Student: The target is the acyl-coenzyme A thioesterase THEM4 from Actinomycetota.

Target sequence: MDLFRDSIVSGRTNPMGIGLEVRRVGDTAVATTTLGPAFEGAPGRSHGGIVASILDETMGFVLPLIGELAYTANLNIDYVGPAPLHRELRFTARLRDRAGRKLWIEAHGESDEGVFVRAEALFLAVELTHFANHDNAAN

Starting minibinder sequence: SDQALWDIMPPALQMGYRLLRYRSFLIENPDPDLSKILKKLMKKAKKLIKKVKKELKKMKGGDIDDDEIDDIKKMYDEFLDAFEDFERRINQ

Predicted structure:
């Protein structure tokens, strides 16, 4: 399903798009893509920044699973192996823990050669109808 | 049968993010009529998301309520229509 319609990562309408396909599998978001040479970083490897963007977006797809609007506050990434070009990359994300507005989401990425990346993120939930600030009391 | 609810949640959240962005825009560019409409839309989005969450939780327990799912689909369609009207107004 298209959560981030205009996103360069998963957006169907973005002409520069990576074309990440994201699915729900139980309580996880599972995302797949195959990256071509436009996304090469080090020779024969996917660019680390592109991998980071895919991780952030995949973790964002946990939000529909729990019905929360949130923004990424922190993203911590361990690059533990090469993310190959021209091979299917699979990313899995889930909610690890929650306290109030704080949502800790974890993810990993793998190819047929094994896990190449792990990530943890803090997302901060937002409320649609109640902002804390009232600046109109004197006016 | 729960697929309908899973199909509603992502676009409902997407519209929620866009409403937050429009609120920021209207803070910088005040328009009382659009602000009233936006506030109503944000309340509708919150109700819709909350109701989908509640129904999905019930379905995990094996309790499928097709009448409630149909009510949620109607809520989604009404919200989508109102959201699209608002977007036309704020963009011209």
């Amino acid at each position: 399903m298209d959560l981030f319609r205009d996103s360069i990562v998963s957006g169907r309408t973005n002409p520069m798009g990576i074309g990440l396909e994201v699915r729900r599998v139980g309580d996880t978001a599972v995302a797949t893509t195959t990256l071509g040479p436009a996304f090469e970083g080090a020779p024969g490897r996917s660019h680390g920044g592109i991998v980071a963007s895919i991780l952030d977006e995949t973790m964002g797809f946990v939000l529909p699973l729990i019905g929360e609007l949130a923004y990424t506050a922190n993203l911590n990434i361990d690059y533990v192996g090469p993310a190959p070009l021209h091979r299917e990359l699979r990313f899995t994300a889930r909610l690890r823990d929650r306290a109030g507005r704080k949502l800790w989401i974890e993810a990993h990425g793998e190819s047929d050669e094994g896990v190449f990346v792990r990530a943890e993120a803090l997302f901060l939930a937002v409320e649609l109808t109640h902002f804390a600030n009232h600046d109109n009391a004197a006016n | 049968s729960d697929q309908a609810l899973w199909d509603i949640m992502p676009p409902a959240l997407q519209m929620g993010y866009r409403l937050l962005r429009y609120r920021s825009f209207l803070i910088e560019n005040p328009d009382p009529d659009l602000s009233k409409i936006l506030k109503k839309l944000m309340k509708k989005a919150k109700k819709l998301i909350k109701k989908v969450k509640k129904e999905l939780k019930k379905m995990k327990g094996g309790d499928i309520d097709d009448d409630e799912i149909d009510d949620i689909k109607k809520m989604y369609d009404e919200f989508l229509d109102a959201f699209e009207d608002f977007e036309r107004r704020i963009n011209q």

Tutor: Every structure and binding outcome here is computed, not measured.

Student: The first variant changes the binder's first helix: L to M at position 13, Y to D at 17 and L to F at 20. L13 rests against target L63, P64, E68 and L69. Y17 contacts target L69 and Y71 and hydrogen-bonds to the A70 backbone, while L20 meets target Y71 and L128. How does the favourability of binding change?

Tutor: It is predicted to fall steeply, and no reliable pose emerges. Putting a short, charged aspartate against a largely hydrophobic patch is a plausible cause, though any of the edits could contribute.

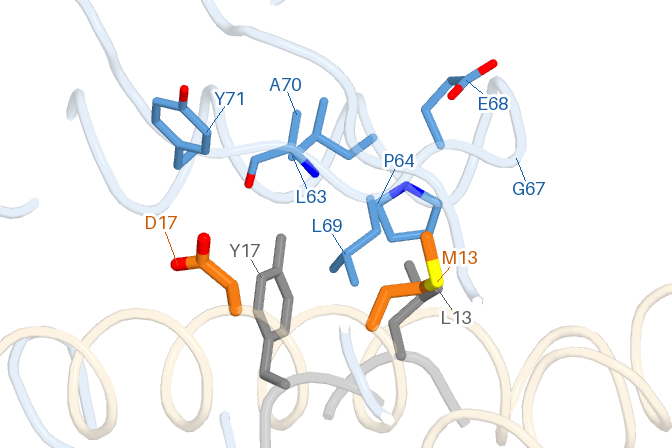
Binder edits L13M and Y17D near target L63, P64, L69, A70 and Y71, with old side chains gray, new ones orange and target residues blue. These views use one predicted model apiece and draw its polar contacts as dashes; a bond that most other predictions lack is treated as absent in the text.

Student: Next come Q to E at position 3 and K to R at 46. Q3 grazes target R24, and K46, in the second helix, hydrogen-bonds to target T129. Would binding suffer?

Tutor: No, predicted binding improves, and this becomes the parent sequence. E3 has no lasting contact, but R46 lies against target L128 and hydrogen-bonds to its backbone. Binder R23 also gains a bond to the target's T129 backbone. Arginine's longer reach may suit this loop, although both edits are present.

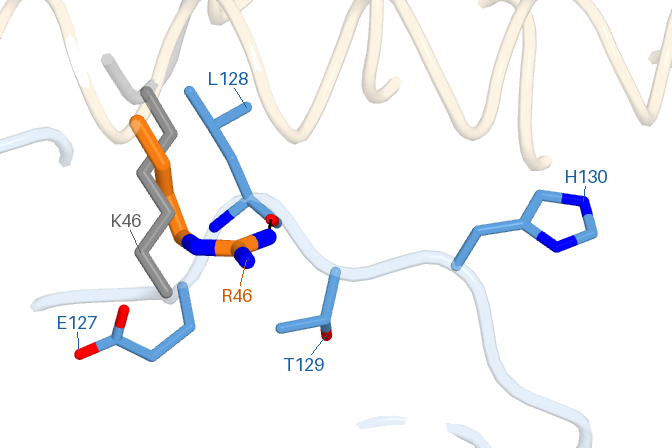
Binder edit K46R beside target E127, L128, T129 and H130.

Student: Suppose we have W to F at position 6, R to K at 46 and K to N at 60. W6 sits against target R24 and L65, R46 holds target L128, and K60 forms a salt bridge with target D27. Is this a poorer binder?

Tutor: Yes, a poorer one in the model. The pose shifts, F6 keeps the same partners, K46 returns to target T129, and N60 loses the salt bridge. Binder R23 also lets go of target T129 and H130, so a looser hold on that loop may matter.

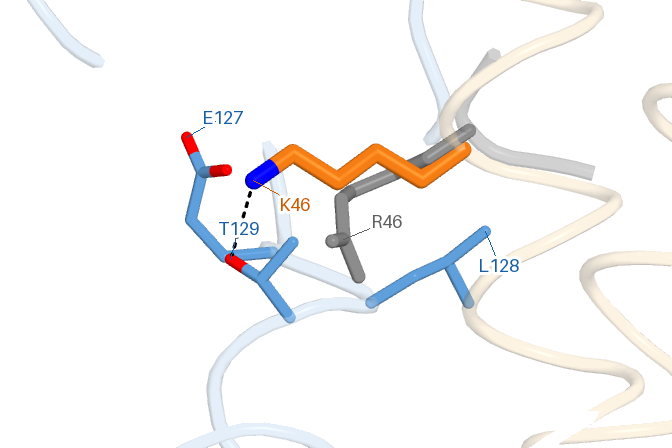
Binder edit R46K beside target E127, L128 and T129.

Student: How would you label E to Q at position 3 with K to N at 60: gain, loss or neutral? E3 has no stable partner, and K60 pairs with target D27.

Tutor: Neutral, by prediction, so the parent sequence stays. Q3 brushes target R24 and the salt bridge disappears. Unless the effects cancel, neither matters much here, which points to R46 as the source of the earlier gain.

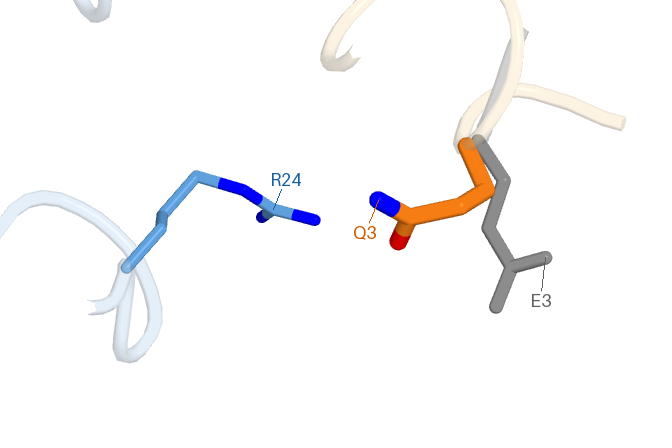
Binder edit E3Q near target R24.

Student: Classify S to R at position 35 with R to Y at 46. S35 only skims target H130, while R46 bonds to the target's L128 backbone.

Tutor: Strongly detrimental to predicted affinity, with no dependable pose. A rigid, uncharged ring may be unable to follow arginine's path to that backbone, but the bulky R35 could also be responsible.

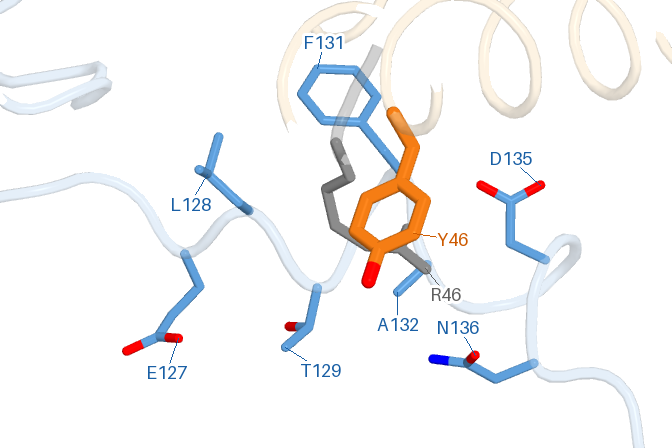
Binder edit R46Y near target E127, L128, T129 and F131.

Student: Do Y to F at position 17 and M to R at 42 push affinity up or down? Y17 bonds to the target's A70 backbone, and M42 nestles against target L128 and T129.

Tutor: Far down, the model suggests, and it cannot place the binder with confidence. Phenylalanine lacks tyrosine's hydrogen-bonding hydroxyl, and arginine brings charge to a nonpolar contact. Either could be costly.

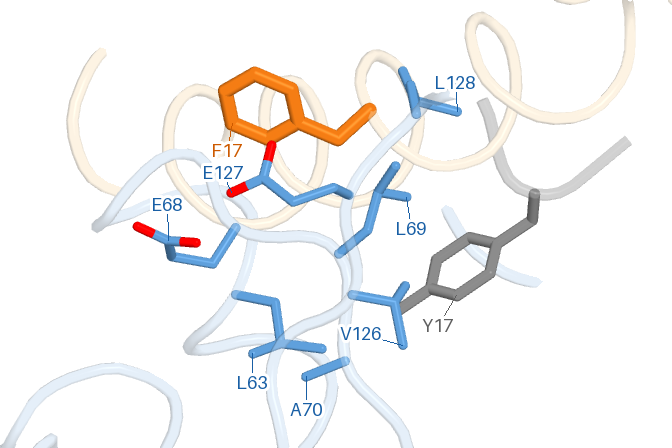
Binder edit Y17F, overlaid on the parent sequence's pose, near target L63, L69 and A70.

Student: Now take L to E at position 38 and K to R at 39. L38 has no regular target contact, and K39 leans on target H130. What happens to the favourability of binding?

Tutor: The computed favourability drops sharply, leaving no trustworthy pose. The contacts don't explain this. Glutamate might disturb the binder's own helix packing, but that is conjecture.

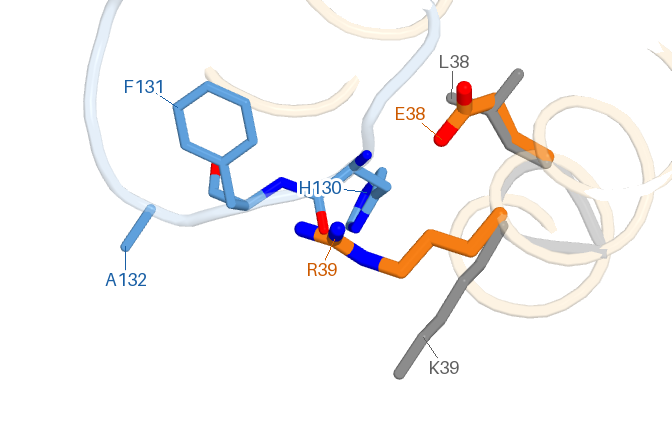
Binder edits L38E and K39R, overlaid on the parent sequence's pose, near target H130, F131 and A132.

Student: Would binding suffer with W to F at position 6 and M to A at 42? W6 touches target R24 and L65, and M42 touches target L128 and T129.

Tutor: Yes, it is expected to suffer. F6 retains its neighbours, but A42 exchanges its partners for target F131, and binder R23 loses target T129 and H130. Both side chains shrink, so new contacts from binder L19 and L20 to target F131 may not repay the lost packing.

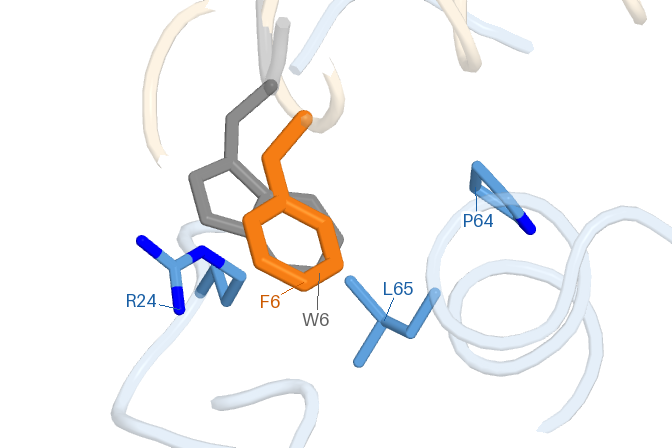
Binder edit W6F beside target R24, P64 and L65.

Student: Suppose the edits are Q to M at position 14, G to L at 16 and R to K at 46. Q14 meets target R5, G16 lies just within reach of target L69 and L128, and R46 holds target L128. Does the binder get poorer?

Tutor: Much poorer, according to the prediction, which offers no convincing pose. Lysine at 46 allows a pose in other variants, so suspicion falls on the other edits. Leucine may crowd a spot where glycine lets the helix approach closely.

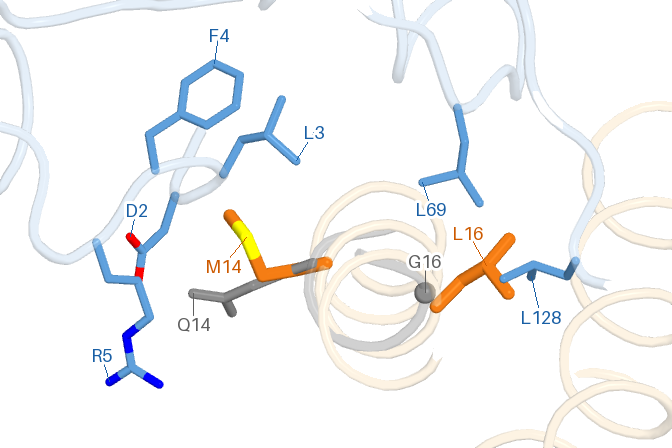
Binder edits Q14M and G16L, overlaid on the parent sequence's pose, near target L3, R5, L69 and L128.

Student: Is W to F at position 6 with L to F at 13 a gain, a loss or neutral? W6 lies on target R24 and L65, and L13 fits among target L63, P64, E68 and L69.

Tutor: A large predicted loss. F6 keeps its partners, while F13 gives up target L63 and reaches G67. Binder M9 loses target G67 and binder P10 loses target P64, despite new contacts further along the helix. The ring at 13 may fit poorly, though W6F could share the blame.

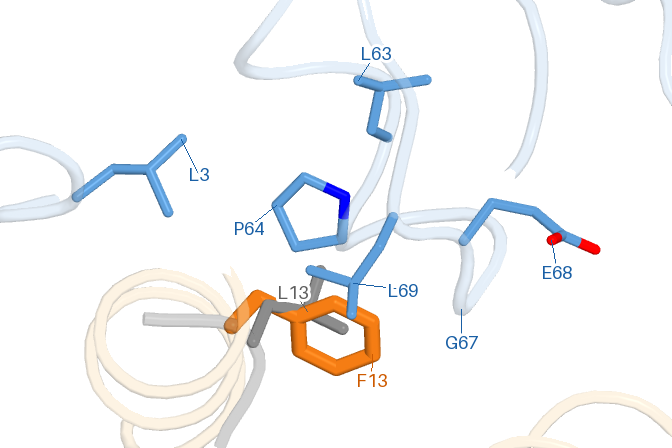
Binder edit L13F among target L63, P64, G67, E68 and L69.

Student: How do you classify L to I at position 20, R to L at 23 and R to E at 46? L20 and R46 both contact target L128, while R23 engages target T129 and H130.

Tutor: Highly detrimental in the model, with no credible pose. Both arginines that donate hydrogen bonds to this loop's backbone are gone, and glutamate may be repelled by target E127. The effect of I20 can't be separated out.

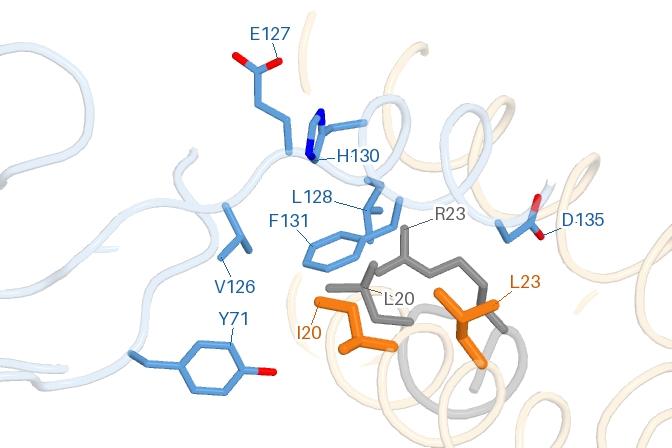
Binder edits L20I and R23L near target Y71, L128, H130 and F131.

Student: I'd welcome your view on M to N at position 9, I to E at 27 and K to A at 53. M9 touches target P64 and G67, I27 has no consistent target contact, and K53 touches target G67 and forms a salt bridge with E68. Up or down?

Tutor: Predicted affinity goes up, making this the parent sequence. The pose shifts: N9 hydrogen-bonds to the target's P64 backbone, A53 meets target I66, and E27 stays clear. Binder W6 adds target F61 and P64, and binder D2 pairs with target R24. Shorter side chains at 9 and 53 may let the helices settle better, but no edit is isolated.

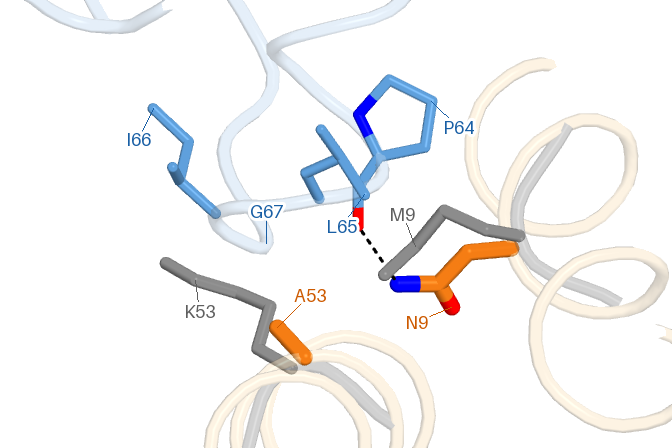
Binder edits M9N and K53A, with the old binder overlaid on the new pose, beside target P64, L65, I66 and G67.

Student: How does binding respond to Y to F at position 17 with L to H at 56? Y17 still bonds to target A70, and L56 contacts target R24, hydrogen-bonding through its own backbone.

Tutor: It becomes far less favourable in the prediction. F17 stays against target L69 and Y71 but loses the bond to A70. H56 hydrogen-bonds to target R24, while binder R46 slips off target L128. Both Y17F variants fare badly, which implicates the hydroxyl, though each carries another edit.

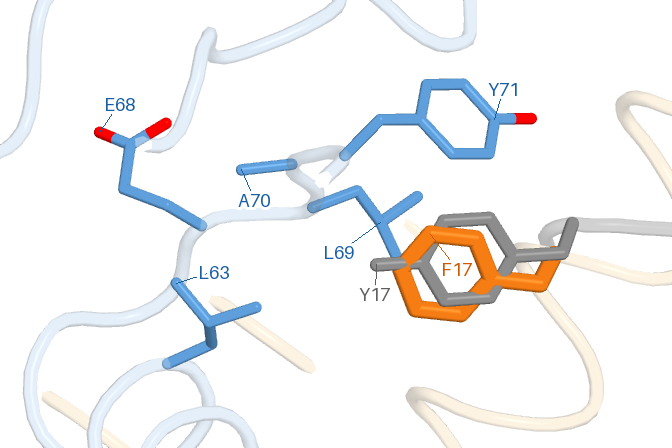
Binder edit Y17F beside target L63, L69, A70 and Y71.

Student: Would L to M at position 56 and K to N at 60 hurt binding? L56 rests on target R24, and K60 pairs with target D27.

Tutor: No, modelled binding improves, and both edits enter the parent sequence. M56 spans target R24 and L65, while N60 hydrogen-bonds to target R24 and the G26 backbone. Binder W6 also reaches target V22. Flexible methionine may fill this edge better, and N60, seemingly neutral earlier, now finds partners, so either may help.

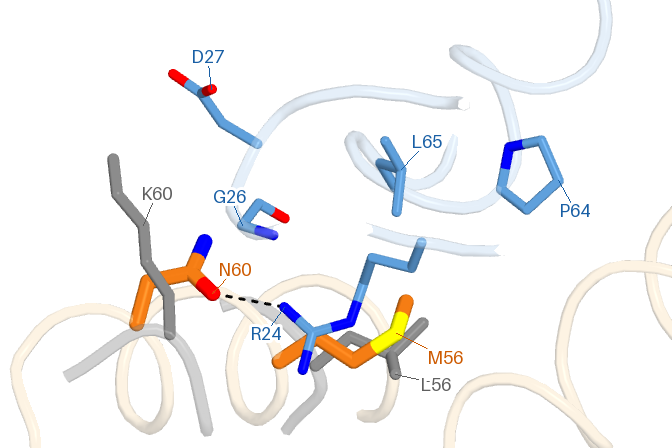
Binder edits L56M and K60N near target R24, G26, D27 and L65.

Student: Suppose Y to M at position 17 joins A to S at 45. Y17 contacts target L69, A70 and Y71, and A45 scarcely reaches target L128. Is the binder poorer?

Tutor: Yes, it is predicted to be far poorer, and its pose is uncertain. Methionine offers neither ring nor hydroxyl. S45 may contribute, but every replacement of Y17 removes the group that presumably bonds to target A70.

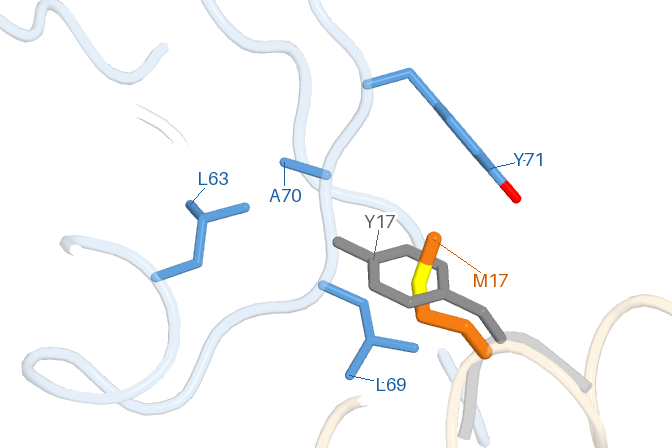
Binder edit Y17M, overlaid on the parent sequence's pose, near target L63, L69, A70 and Y71.

Student: What label fits P to W at position 10 with Q to E at 14? P10 sits among target F4, F61 and P64, and Q14 touches target L3 and F4.

Tutor: A large loss, as computed. W10 keeps target F4 and F61 but loses P64, and binder M56 loses target L65. E14 keeps its neighbours. Tryptophan may be too bulky for proline's niche, or the new charge may be unwelcome beside nonpolar residues.

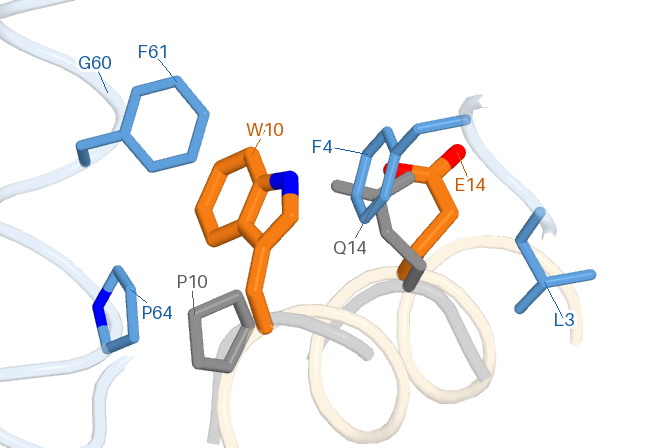
Binder edits P10W and Q14E near target L3, F4, F61 and P64.

Student: Which design comes out best?

Tutor: The parent sequence carrying Q3E, M9N, I27E, K46R, K53A, L56M and K60N. It is predicted to bind far better than the start, with a confidently modelled interface.

Final sequence: SDEALWDINPPALQMGYRLLRYRSFLEENPDPDLSKILKKLMKKARKLIKKVAKEMKKMNGGDIDDDEIDDIKKMYDEFLDAFEDFERRINQ

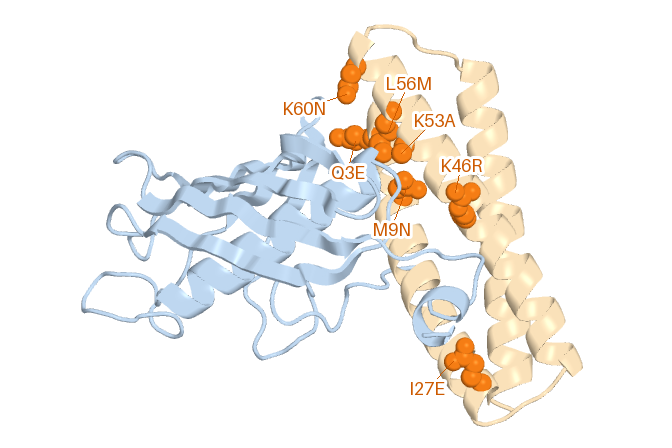
The final complex, with the target pale blue, the binder pale orange and side chains that differ from the start as orange spheres.

Student: What does this target want from a binder?

Tutor: The predictions favor a close hydrophobic fit along target F61 to Y71, secured by hydrogen bonds to exposed backbone. On the binder's first helix, that means a large aromatic W6, compact P10, aliphatic L13, N9 bonding to target P64 and Y17 bonding to target A70.

At the target's E127 to H130 loop, they favor nonpolar L20 and M42 with long, positive R23 and R46, the latter pairing with target E127 in the final model. Small A53 suits target I66, while flexible M56 and polar N60 suit the edge around target R24.

They disfavor replacing binder Y17, shrinking W6 or M42, adding bulk at 10, 13 or 16, putting charge at 38 or 42, and giving up arginine at 46. Since these edits come in combinations, each preference remains an inference.